Antibody Fv designs against SecB

The target was the protein-export chaperone SecB from Bacteroidia: MVEKQLKFEHPFRIYEIKTNSFSVKDLKSEEAESFSAKDLTFKTRPSFGFDEELRVIKVSLNISYSYKEEDYLRIDVDTIFEIAEVENLPLQDKNLLATLLGIAFSTTRGIILTLTVGNFMNKFYLPIINPSEIIEDSFK

The starting Fv, numbered sequentially along its heavy (H:) and light (L:) chains, was: VH: QVQLQQSGAELARPGASVKLSCKASGYDFDESFMQWLKQRPGQGLEWIGAILIRNGNAKFTQKFKDKATLTADKSSTTAYMQLSSLASEDSAVYYCARQEGLRDDHMYWGQGTTLTVSS VL: QAVVTQESALTTSPGETVTLTCRSSTGADVARQDVNWVQEKPDHLFTGLIGGTSNRMPGVPARFSGSLIGDKAALIITGAQTEDEAIYFCALWINFLYVFGGGTKLTVL

Structure prediction before any mutation:
């Protein structure tokens, strides 16, 4: 096999990723012993920010893991994308927005796994989502 | 380390234009956000605008949108601000300041360039 | 638009703890915005102190710290020294631009 050099030749690129806040609790001993994965839910609140002058799109993800209606993990992550060589931001390009959301969501899944090393929640993963469905709902 | 060296003092007449420079070193110039600020004597700081070096796009405070133009030369790692239609209120010290990205983080300052507009 | 307010002047003595504050008087919630602190010494010498509300720049003495106190951002100088006599600006990072306060002149007698 030949090692390949990665090239980033897309109409957009990741400019910056930042974790704005993160918190996680330990389960109490009794809760850990009786834990049921079916009581674990994942909540997400995505939003988009645009800056026409700088030509950037910000995908903001607010995510929580809830067990029996109590939040045990919360995280806020911003992923900032630079949009190459366009006169206007493609604010109605649903395919682009879905792609950016997918990237941000997958990135956040990895961040959570890294930050939860040693915590009980480390063995649970953000579900695979359909970004296009989320974007379509946002346009309604 | 991060260093920003600004051009020397400028004397200009009303109605003229001037181009100020900010030579950067010690960091990845192409992946940064270069800001420009104005300070008149006895006044606070005014944020003029900033340029995202990689793509050359710039953002300005409304007051400066028709006054300032921001550019950069990646090969010389130098940022520029051109001020047009100079007037006496443009007499000030002008600073460049570097921010690592598009989040609030450590800000590194140039030494300033004094502009005097004499009528 | 947001207006950032700082004390115009404060006086302290060597060894005392002094707190400079920074708040928005319109629309912006300082607790939800990143805050930058900058020191101006004579001859227009600007030095960054704090970014991201509380992240001290390399080389800045440990006596400088940044935090949030209620709806205000604070720059705390624990054990002020005579060389800390300067003007201190805060700036709010809002929608990819900074809004600067008017600055606080700190006198150390």
């Amino acid at each position: 096999m030949v090692e390949k050099q990665l090239k980033f030749e897309h109409p957009f690129r990741i400019y910056e990723i930042k974790t704005n806040s993160f918190s996680v609790k330990d389960l109490k001993s009794e809760e850990a012993e009786s834990f049921s994965a079916k009581d674990l839910t994942f909540k997400t609140r995505p939003s988009f920010g645009f800056d026409e002058e700088l030509r950037v799109i910000k995908v903001s993800l607010n995510i929580s893991y809830s067990y029996k209606e109590e939040d045990y993990l919360r995280i806020d992550v911003d992923t900032i994308f630079e949009i190459a060589e366009v006169e206007n931001l493609p604010l109605q390009d649903k395919n682009l927005l879905a792609t950016l959301l997918g990237i941000a969501f997958s990135t956040t899944r990895g961040i959570i796994l890294t930050l939860t090393v040693g915590n009980f929640m480390n063995k649970f993963y953000l579900p695979i989502i359909n970004p296009s469905e989320i974007i379509e709902d946002s346009f309604k | 380390q991060v260093q920003l060296q600004q051009s020397g003092a400028e004397l200009a007449r009303p109605g003229a234009s001037v181009k100020l420079s900010c030579k950067a070193s010690g960091y990845d110039f192409d992946e940064s956000f270069m800001q420009w600020l104005k300070q008149r004597p006895g006044q606070g700081l005014e944020w003029i605008g900033a340029i995202l070096i990689r793509n050359g796009n710039a953002k300005f405070t409304q007051k400066f949108k028709d006054k300032a133009t921001l550019t950069a030369d990646k090969s010389s790692t130098t940022a520029y601000m051109q001020l047009s239609s100079l007037a006496s209120e443009d007499s000030a010290v002008y600073y460049c300041a570097r921010q690592e990205g598009l989040r609030d983080d450590h800000m590194y300052w140039g030494q300033g360039t004094t502009l005097t507009v004499s009528s | 638009q947001a207006v950032v307010t700082q004390e115009s002047a404060l006086t302290t003595s060597p060894g005392e703890t002094v707190t400079l504050t920074c708040r928005s008087s319109t629309g912006a919630d300082v607790a939800r915005q990143d805050v930058n602190w900058v020191q101006e010494k004579p001859d227009h010498l600007f030095t960054g102190l704090i970014g991201g509300t509380s992240n001290r720049m390399p080389g800045v003495p440990a006596r400088f710290s940044g935090s949030l106190i209620g709806d205000k951002a604070a720059l705390i100088i624990t054990g002020a020294q005579t060389e800390d006599e300067a003007i201190y600006f805060c700036a709010l990072w809002i929608n990819f631009l900074y809004v600067f306060g008017g600055g606080t002149k700190l006198t150390v007698l």

All structures and effects on binding described here came from a structure prediction model, not from laboratory tests.

Round 1. H:N57Y seemed, in the prediction, to hurt binding. The asparagine, in CDR-H2, had rested against L54 and R55 of the target (whose residues carry no prefix). With tyrosine the model found no reliable pose, so its contacts were unknown, though the ring may have been too bulky for that spot. The starting design remained the baseline.

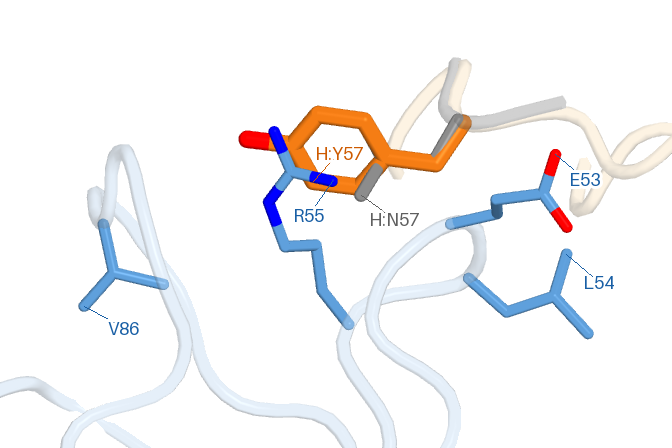
H:N57Y near target L54 and R55, with the old side chain in gray, the new one in orange and target residues in blue. Only one of the repeated predictions is pictured each time, with dashes for its possible hydrogen bonds; the discussion ignores those that don't recur across predictions.

Round 2. For H:L52Y, the model reported impaired binding. This CDR-H2 leucine had lain against Y15, a good nonpolar match for an aromatic ring. The variant could not be placed with confidence, perhaps because a longer, more rigid side chain did not fit the same space, and the leucine stayed.

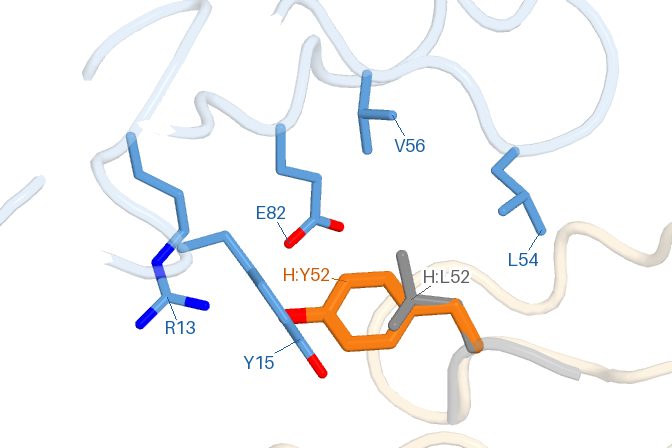
H:L52Y laid onto the earlier pose, with target Y15, L54, V56 and E82.

Round 3. With H:N57D/H:R103K/L:F96W, the complex was predicted to weaken. H:N57 had touched L54 and R55, H:R103 in CDR-H3 had lain against E16 and K18, and L:F96 in CDR-L3 had covered D51, L54 and V56. The swaps added a negative charge, kept a positive one beside K18 and enlarged a ring. No trustworthy pose emerged, the blame could not be divided, and all three were dropped.

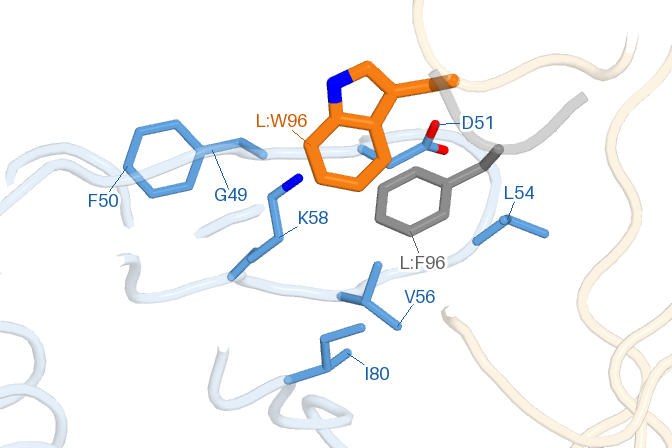
L:F96W laid onto the earlier pose, with target D51, L54 and V56.

Round 4. H:E31T sent the predicted affinity up. The CDR-H1 glutamate had formed a salt bridge with R13; threonine gave that up and hydrogen-bonded through its backbone to Y15. In addition, H:L52 came to rest on E82, and H:R54 gained a hydrogen bond to the backbone of I14. The shorter side chain may have let these loops settle closer to the target strand, which would be worth more than one charge pair. This design became the baseline.

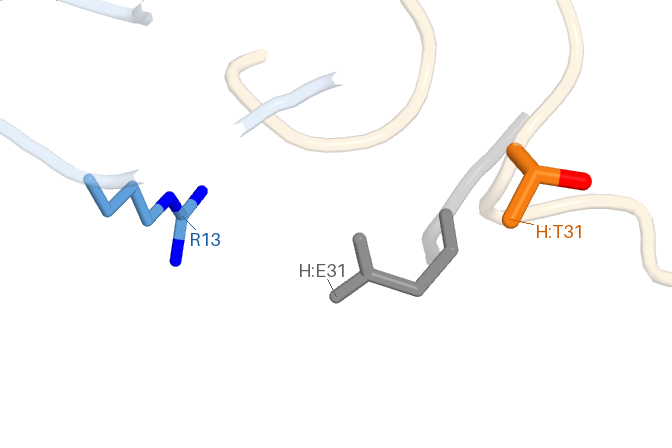
H:E31T beside target R13.

Round 5. What H:L52I/H:G101M did to modelled binding was weaken it sharply. H:L52 had been in contact with Y15 and E82, while H:G101 in CDR-H3 had only grazed Y15 and E16. Isoleucine branches closer to the backbone than leucine, and methionine put a long side chain where there had been none. Either could have disturbed the fit, but no dependable pose showed how, and neither was kept.

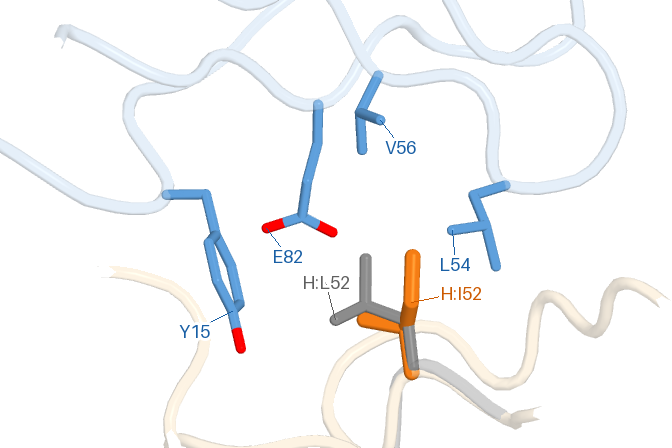
H:L52I laid onto the earlier pose, with target Y15 and E82.

Round 6. H:N55R/H:D105H/L:F96Y appeared to hurt predicted binding badly. H:N55 in CDR-H2 had hydrogen-bonded to both E82 and the L54 backbone, H:D105 in CDR-H3 had formed a salt bridge with K18, and L:F96 had lain across G49, F50, D51 and V56. The variant's pose was too uncertain to read. Replacing two well-matched polar residues at once was a plausible cause, though no swap was isolated, and the baseline stood.

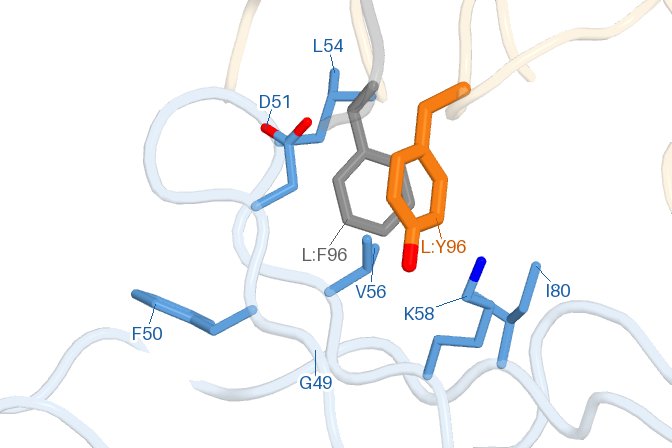
L:F96Y with target G49, F50, D51 and V56.

Round 7. For H:S32R/H:R54E, the computed result was severely impaired binding. H:S32 in CDR-H1 had just brushed Y15. H:R54 in CDR-H2 had done much more, lying against R13 and Y15, bonding to the I14 backbone and pairing with E82, despite the like charge of R13. Glutamate there could repel E82, and arginine at H:32 added bulk near Y15, but with no credible pose these remained guesses. Both swaps were discarded.

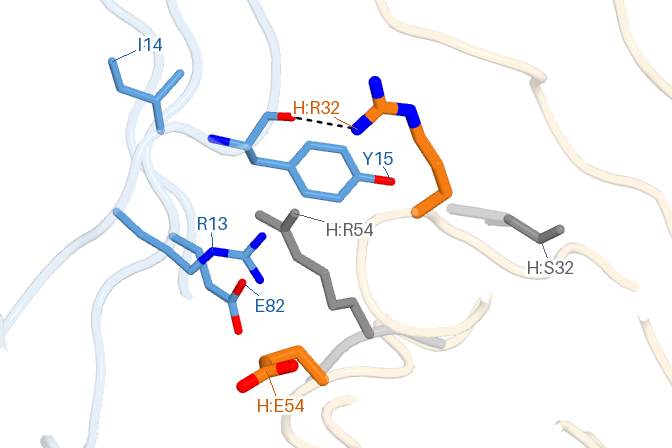
H:S32R/H:R54E with target R13, I14, Y15 and E82.

Round 8. Under H:R54L/H:N55R/H:G101M, the modelled complex weakened greatly. H:R54 and H:N55 had together held E82, one by a salt bridge and the other by a hydrogen bond, and leucine can make neither. Moving the arginine one place along did not evidently compensate, although the methionine replacing the glycine near Y15 and E16 confounded the comparison. The model settled on no pose, and the baseline was unchanged.

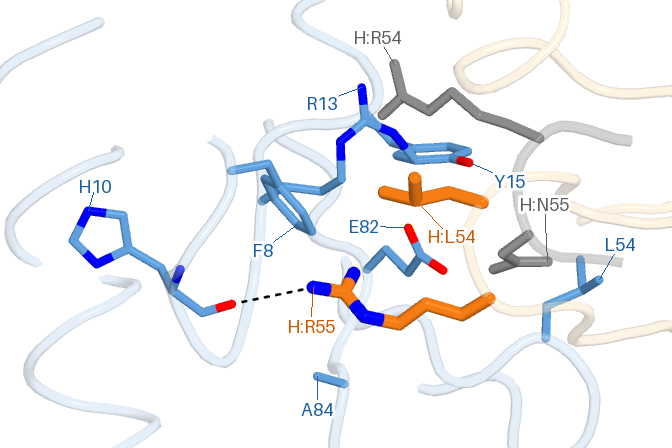
H:R54L/H:N55R with target R13, Y15, L54 and E82.

Round 9. With H:L52Y/H:R103H, the affinity forecast dropped steeply. The leucine had been touching Y15 and E82, and the arginine had lain beside K18 while hydrogen-bonding to N20. No new contacts could be assigned. Tyrosine had already fared poorly alone in round 2, so this said little about histidine, and neither was carried forward.

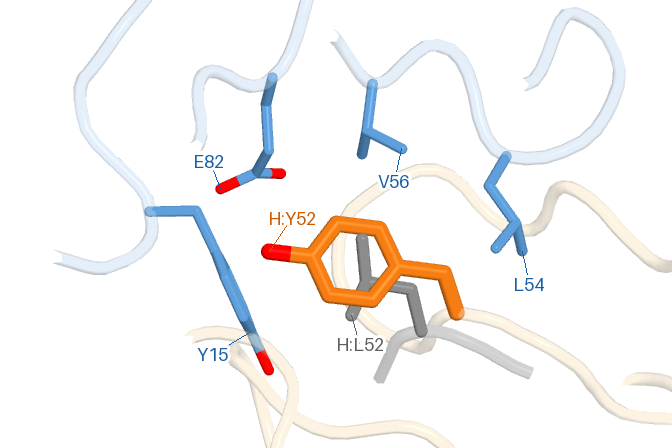
H:L52Y laid onto the earlier pose, with target Y15 and E82.

Round 10. The expected effect of H:L52K/H:G101P/H:R103V was to weaken binding by a wide margin. Lysine put a charge in place of the leucine on Y15, proline restricted the backbone near Y15 and E16, and valine could not reproduce the arginine's bond to N20. Any of these might have mattered, since the variant had no convincing pose. All three were set aside.

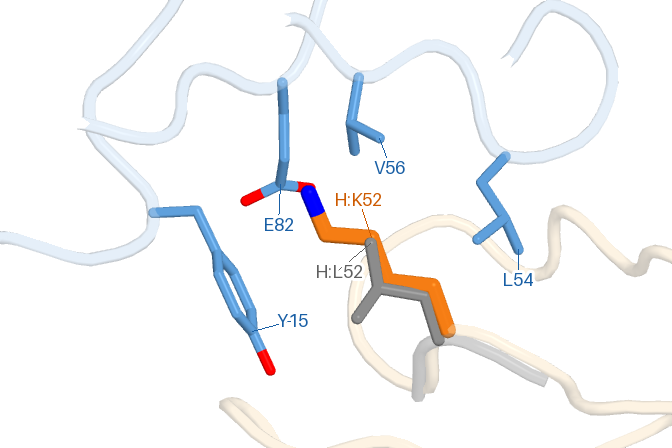
H:L52K laid onto the earlier pose, with target Y15, L54, V56 and E82.

Round 11. H:A58Y seemed to hurt binding in the model. Like the alanine, the tyrosine at this CDR-H2 position only skimmed the target loop at E53 and L54, so its ring bought no real contact. Meanwhile H:L52 lost its contact with E82. That hinted at a small shift of CDR-H2, though it hardly explained the result by itself. Alanine was retained.

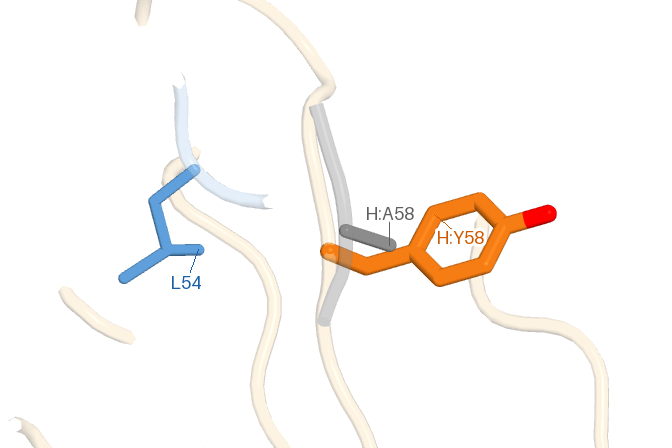
H:A58Y near target L54.

Round 12. For H:T31W/H:G101V, the model returned heavily impaired binding. H:T31 had made the backbone hydrogen bond to Y15, and H:G101 had sat at the edge of Y15 and E16. Both swaps added bulk along the same target strand, so crowding was a reasonable inference, but there was no reliable pose to confirm it. The baseline was kept.

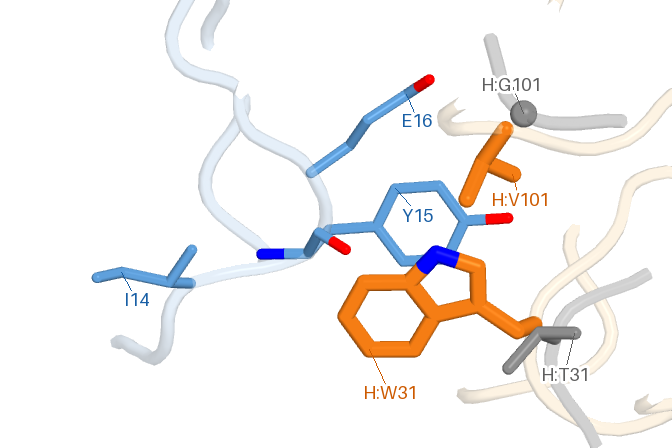
H:T31W/H:G101V laid onto the earlier pose, with target I14, Y15 and E16.

Round 13. Owing to H:R103S/L:F96Y, the complex was predicted to strengthen. The arginine had bonded to N20 but held a positive charge close to K18. Serine removed that charge, still touched K18, and hydrogen-bonded to E16 through both backbone and side chain. The tyrosine lay on D51, L54 and V56, gaining L54 and leaving G49 and F50, while H:L52 slipped off E82. The serine's chemistry offered the more obvious explanation, but the swaps were not separated. The presence of L:F96Y did suggest that it had not been the main problem in round 6. Both entered the baseline.

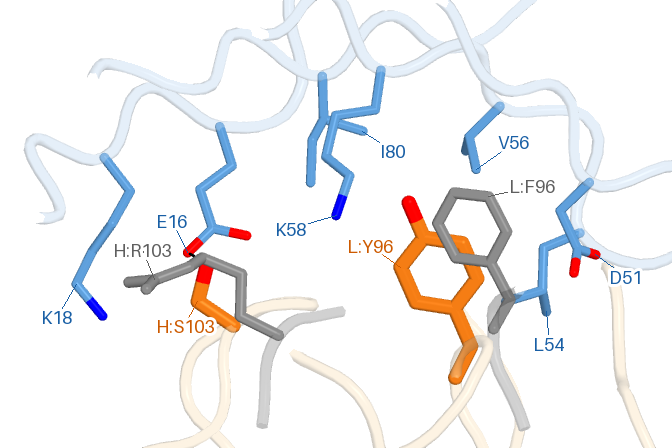
H:R103S/L:F96Y with target E16, K18, D51, L54 and V56.

Round 14. H:G101A brought the predicted affinity far down. The glycine had made only glancing contact with Y15 and E16, yet one added methyl group left the model without a believable pose. Either there was no room for a side chain, or CDR-H3 needed a backbone shape that glycine adopts most easily. Both readings fitted the earlier variants carrying methionine, proline or valine here. The glycine stayed.

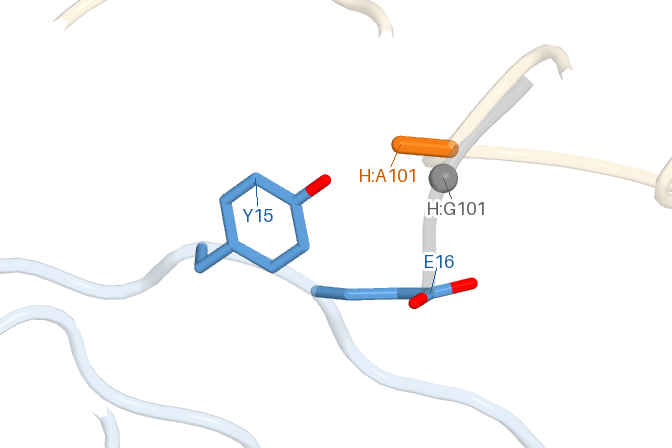
H:G101A beside target Y15 and E16.

Round 15. What H:F33V/H:S103T/L:L97R did to computed binding was strengthen it. Threonine kept both of the serine's hydrogen bonds to E16 and, with its extra methyl, fitted against E16 and I80 as well as K18. In CDR-L3, L:L97 had made no consistent contact, whereas arginine reached E53 in a salt bridge. In CDR-H1, valine gave up the phenylalanine's contact with L54 and only grazed Y15. The new contacts plausibly outweighed that loss, but no single swap could be credited. All three joined the baseline.

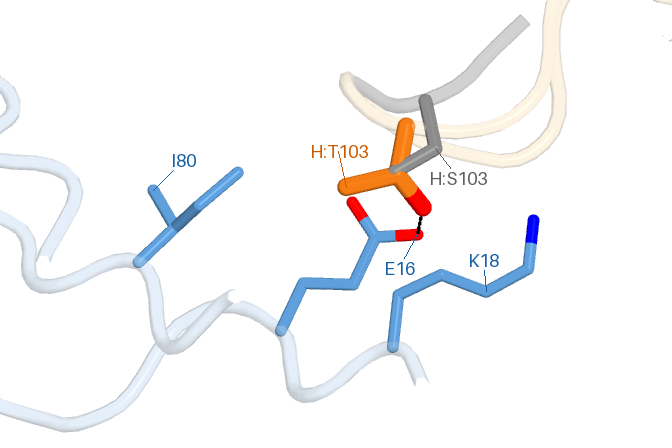
H:S103T with target E16, K18 and I80.

Round 16. H:R54E, this time alone, seemed to hurt modelled binding. Glutamate turned the like-charge encounter with R13 into a salt bridge, and H:L52 picked up contact with L54. However, the arginine's links to E82 and the I14 backbone were lost, along with the hydrogen bonds from H:T31 to Y15 and from H:N55 to the L54 backbone. As in round 4, pairing with R13 apparently counted for less than the surrounding network. The swap was rejected.

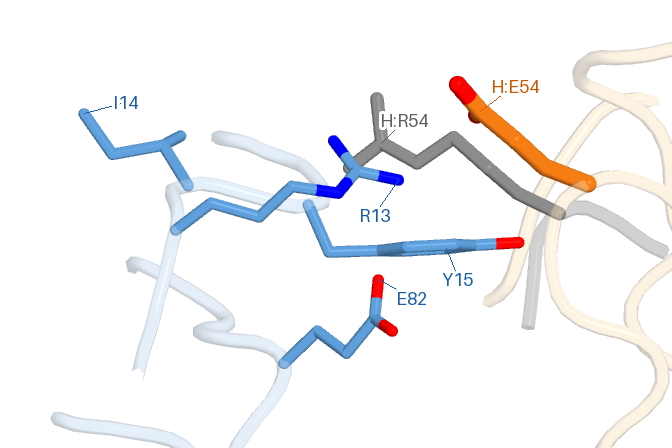
H:R54E with target R13, I14, Y15 and E82.

Round 17. For H:R54F, the prediction was impaired binding. The ring lay against R13, Y15 and E82 and carried no charge to repel R13, but it could neither pair with E82 nor donate a hydrogen bond to I14. Both single swaps at this position thus pointed to the arginine's polar contacts as its main contribution, and it was kept.

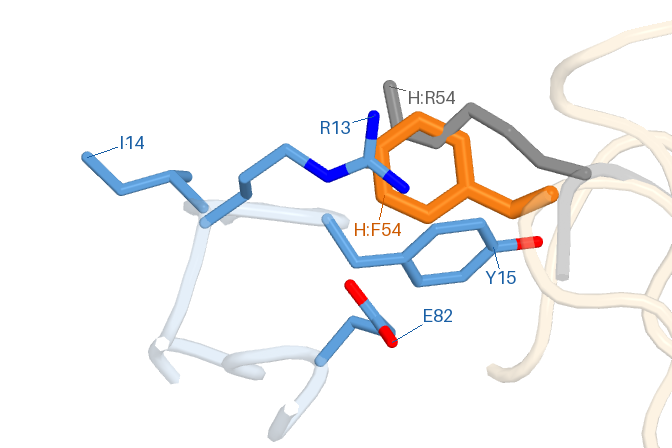
H:R54F with target R13, I14, Y15 and E82.

The best design overall came from round 15 and carried H:E31T/H:F33V/H:R103T/L:F96Y/L:L97R. It was predicted to bind far better than the start, with moderate confidence in the modelled interface.

Its sequence was: VH: QVQLQQSGAELARPGASVKLSCKASGYDFDTSVMQWLKQRPGQGLEWIGAILIRNGNAKFTQKFKDKATLTADKSSTTAYMQLSSLASEDSAVYYCARQEGLTDDHMYWGQGTTLTVSS VL: QAVVTQESALTTSPGETVTLTCRSSTGADVARQDVNWVQEKPDHLFTGLIGGTSNRMPGVPARFSGSLIGDKAALIITGAQTEDEAIYFCALWINYRYVFGGGTKLTVL

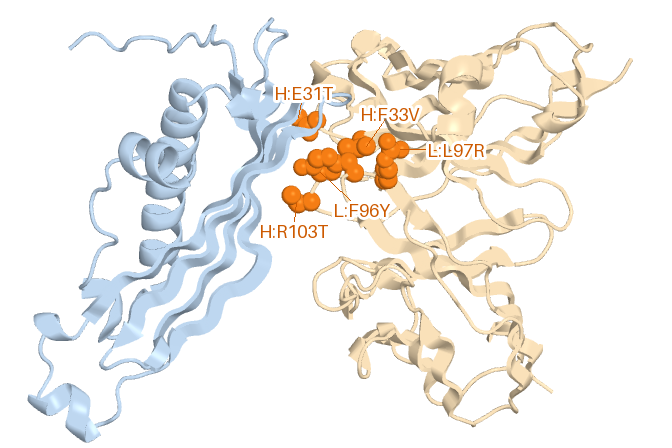
The whole final complex, with the target in pale blue, the binder in pale orange and side chains that differ from the start as orange spheres.

The predictions favored a binder that lay close along the target strand from R13 to K18 and hydrogen-bonded to it. That meant threonine at H:31, with its backbone bonded to Y15, and a small hydroxyl side chain at H:103 for E16, with threonine also reaching I80. Nonpolar contact came from leucine at H:52 on Y15, leucine at H:102 on Y15, V56 and I80, and an aromatic ring at L:96 over D51, L54 and V56. The acidic residues were met by positive or polar partners: H:R54 and H:N55 for E82, H:K59 for D51, and L:R97 and the framework residue H:K65 for E53. Asparagine at H:57 bonded to the L54 backbone. Of these, H:K59, H:K65 and H:L102 were never varied, and the swaps at H:103, L:96 and L:97 were tested only in combinations.

The predictions argued against any side chain at H:101, against tyrosine at H:52, H:57 or H:58, and against replacing H:R54. They also disfavored glutamate at H:31 or H:54, where a salt bridge to R13 came at the apparent expense of hydrogen bonds to the target strand.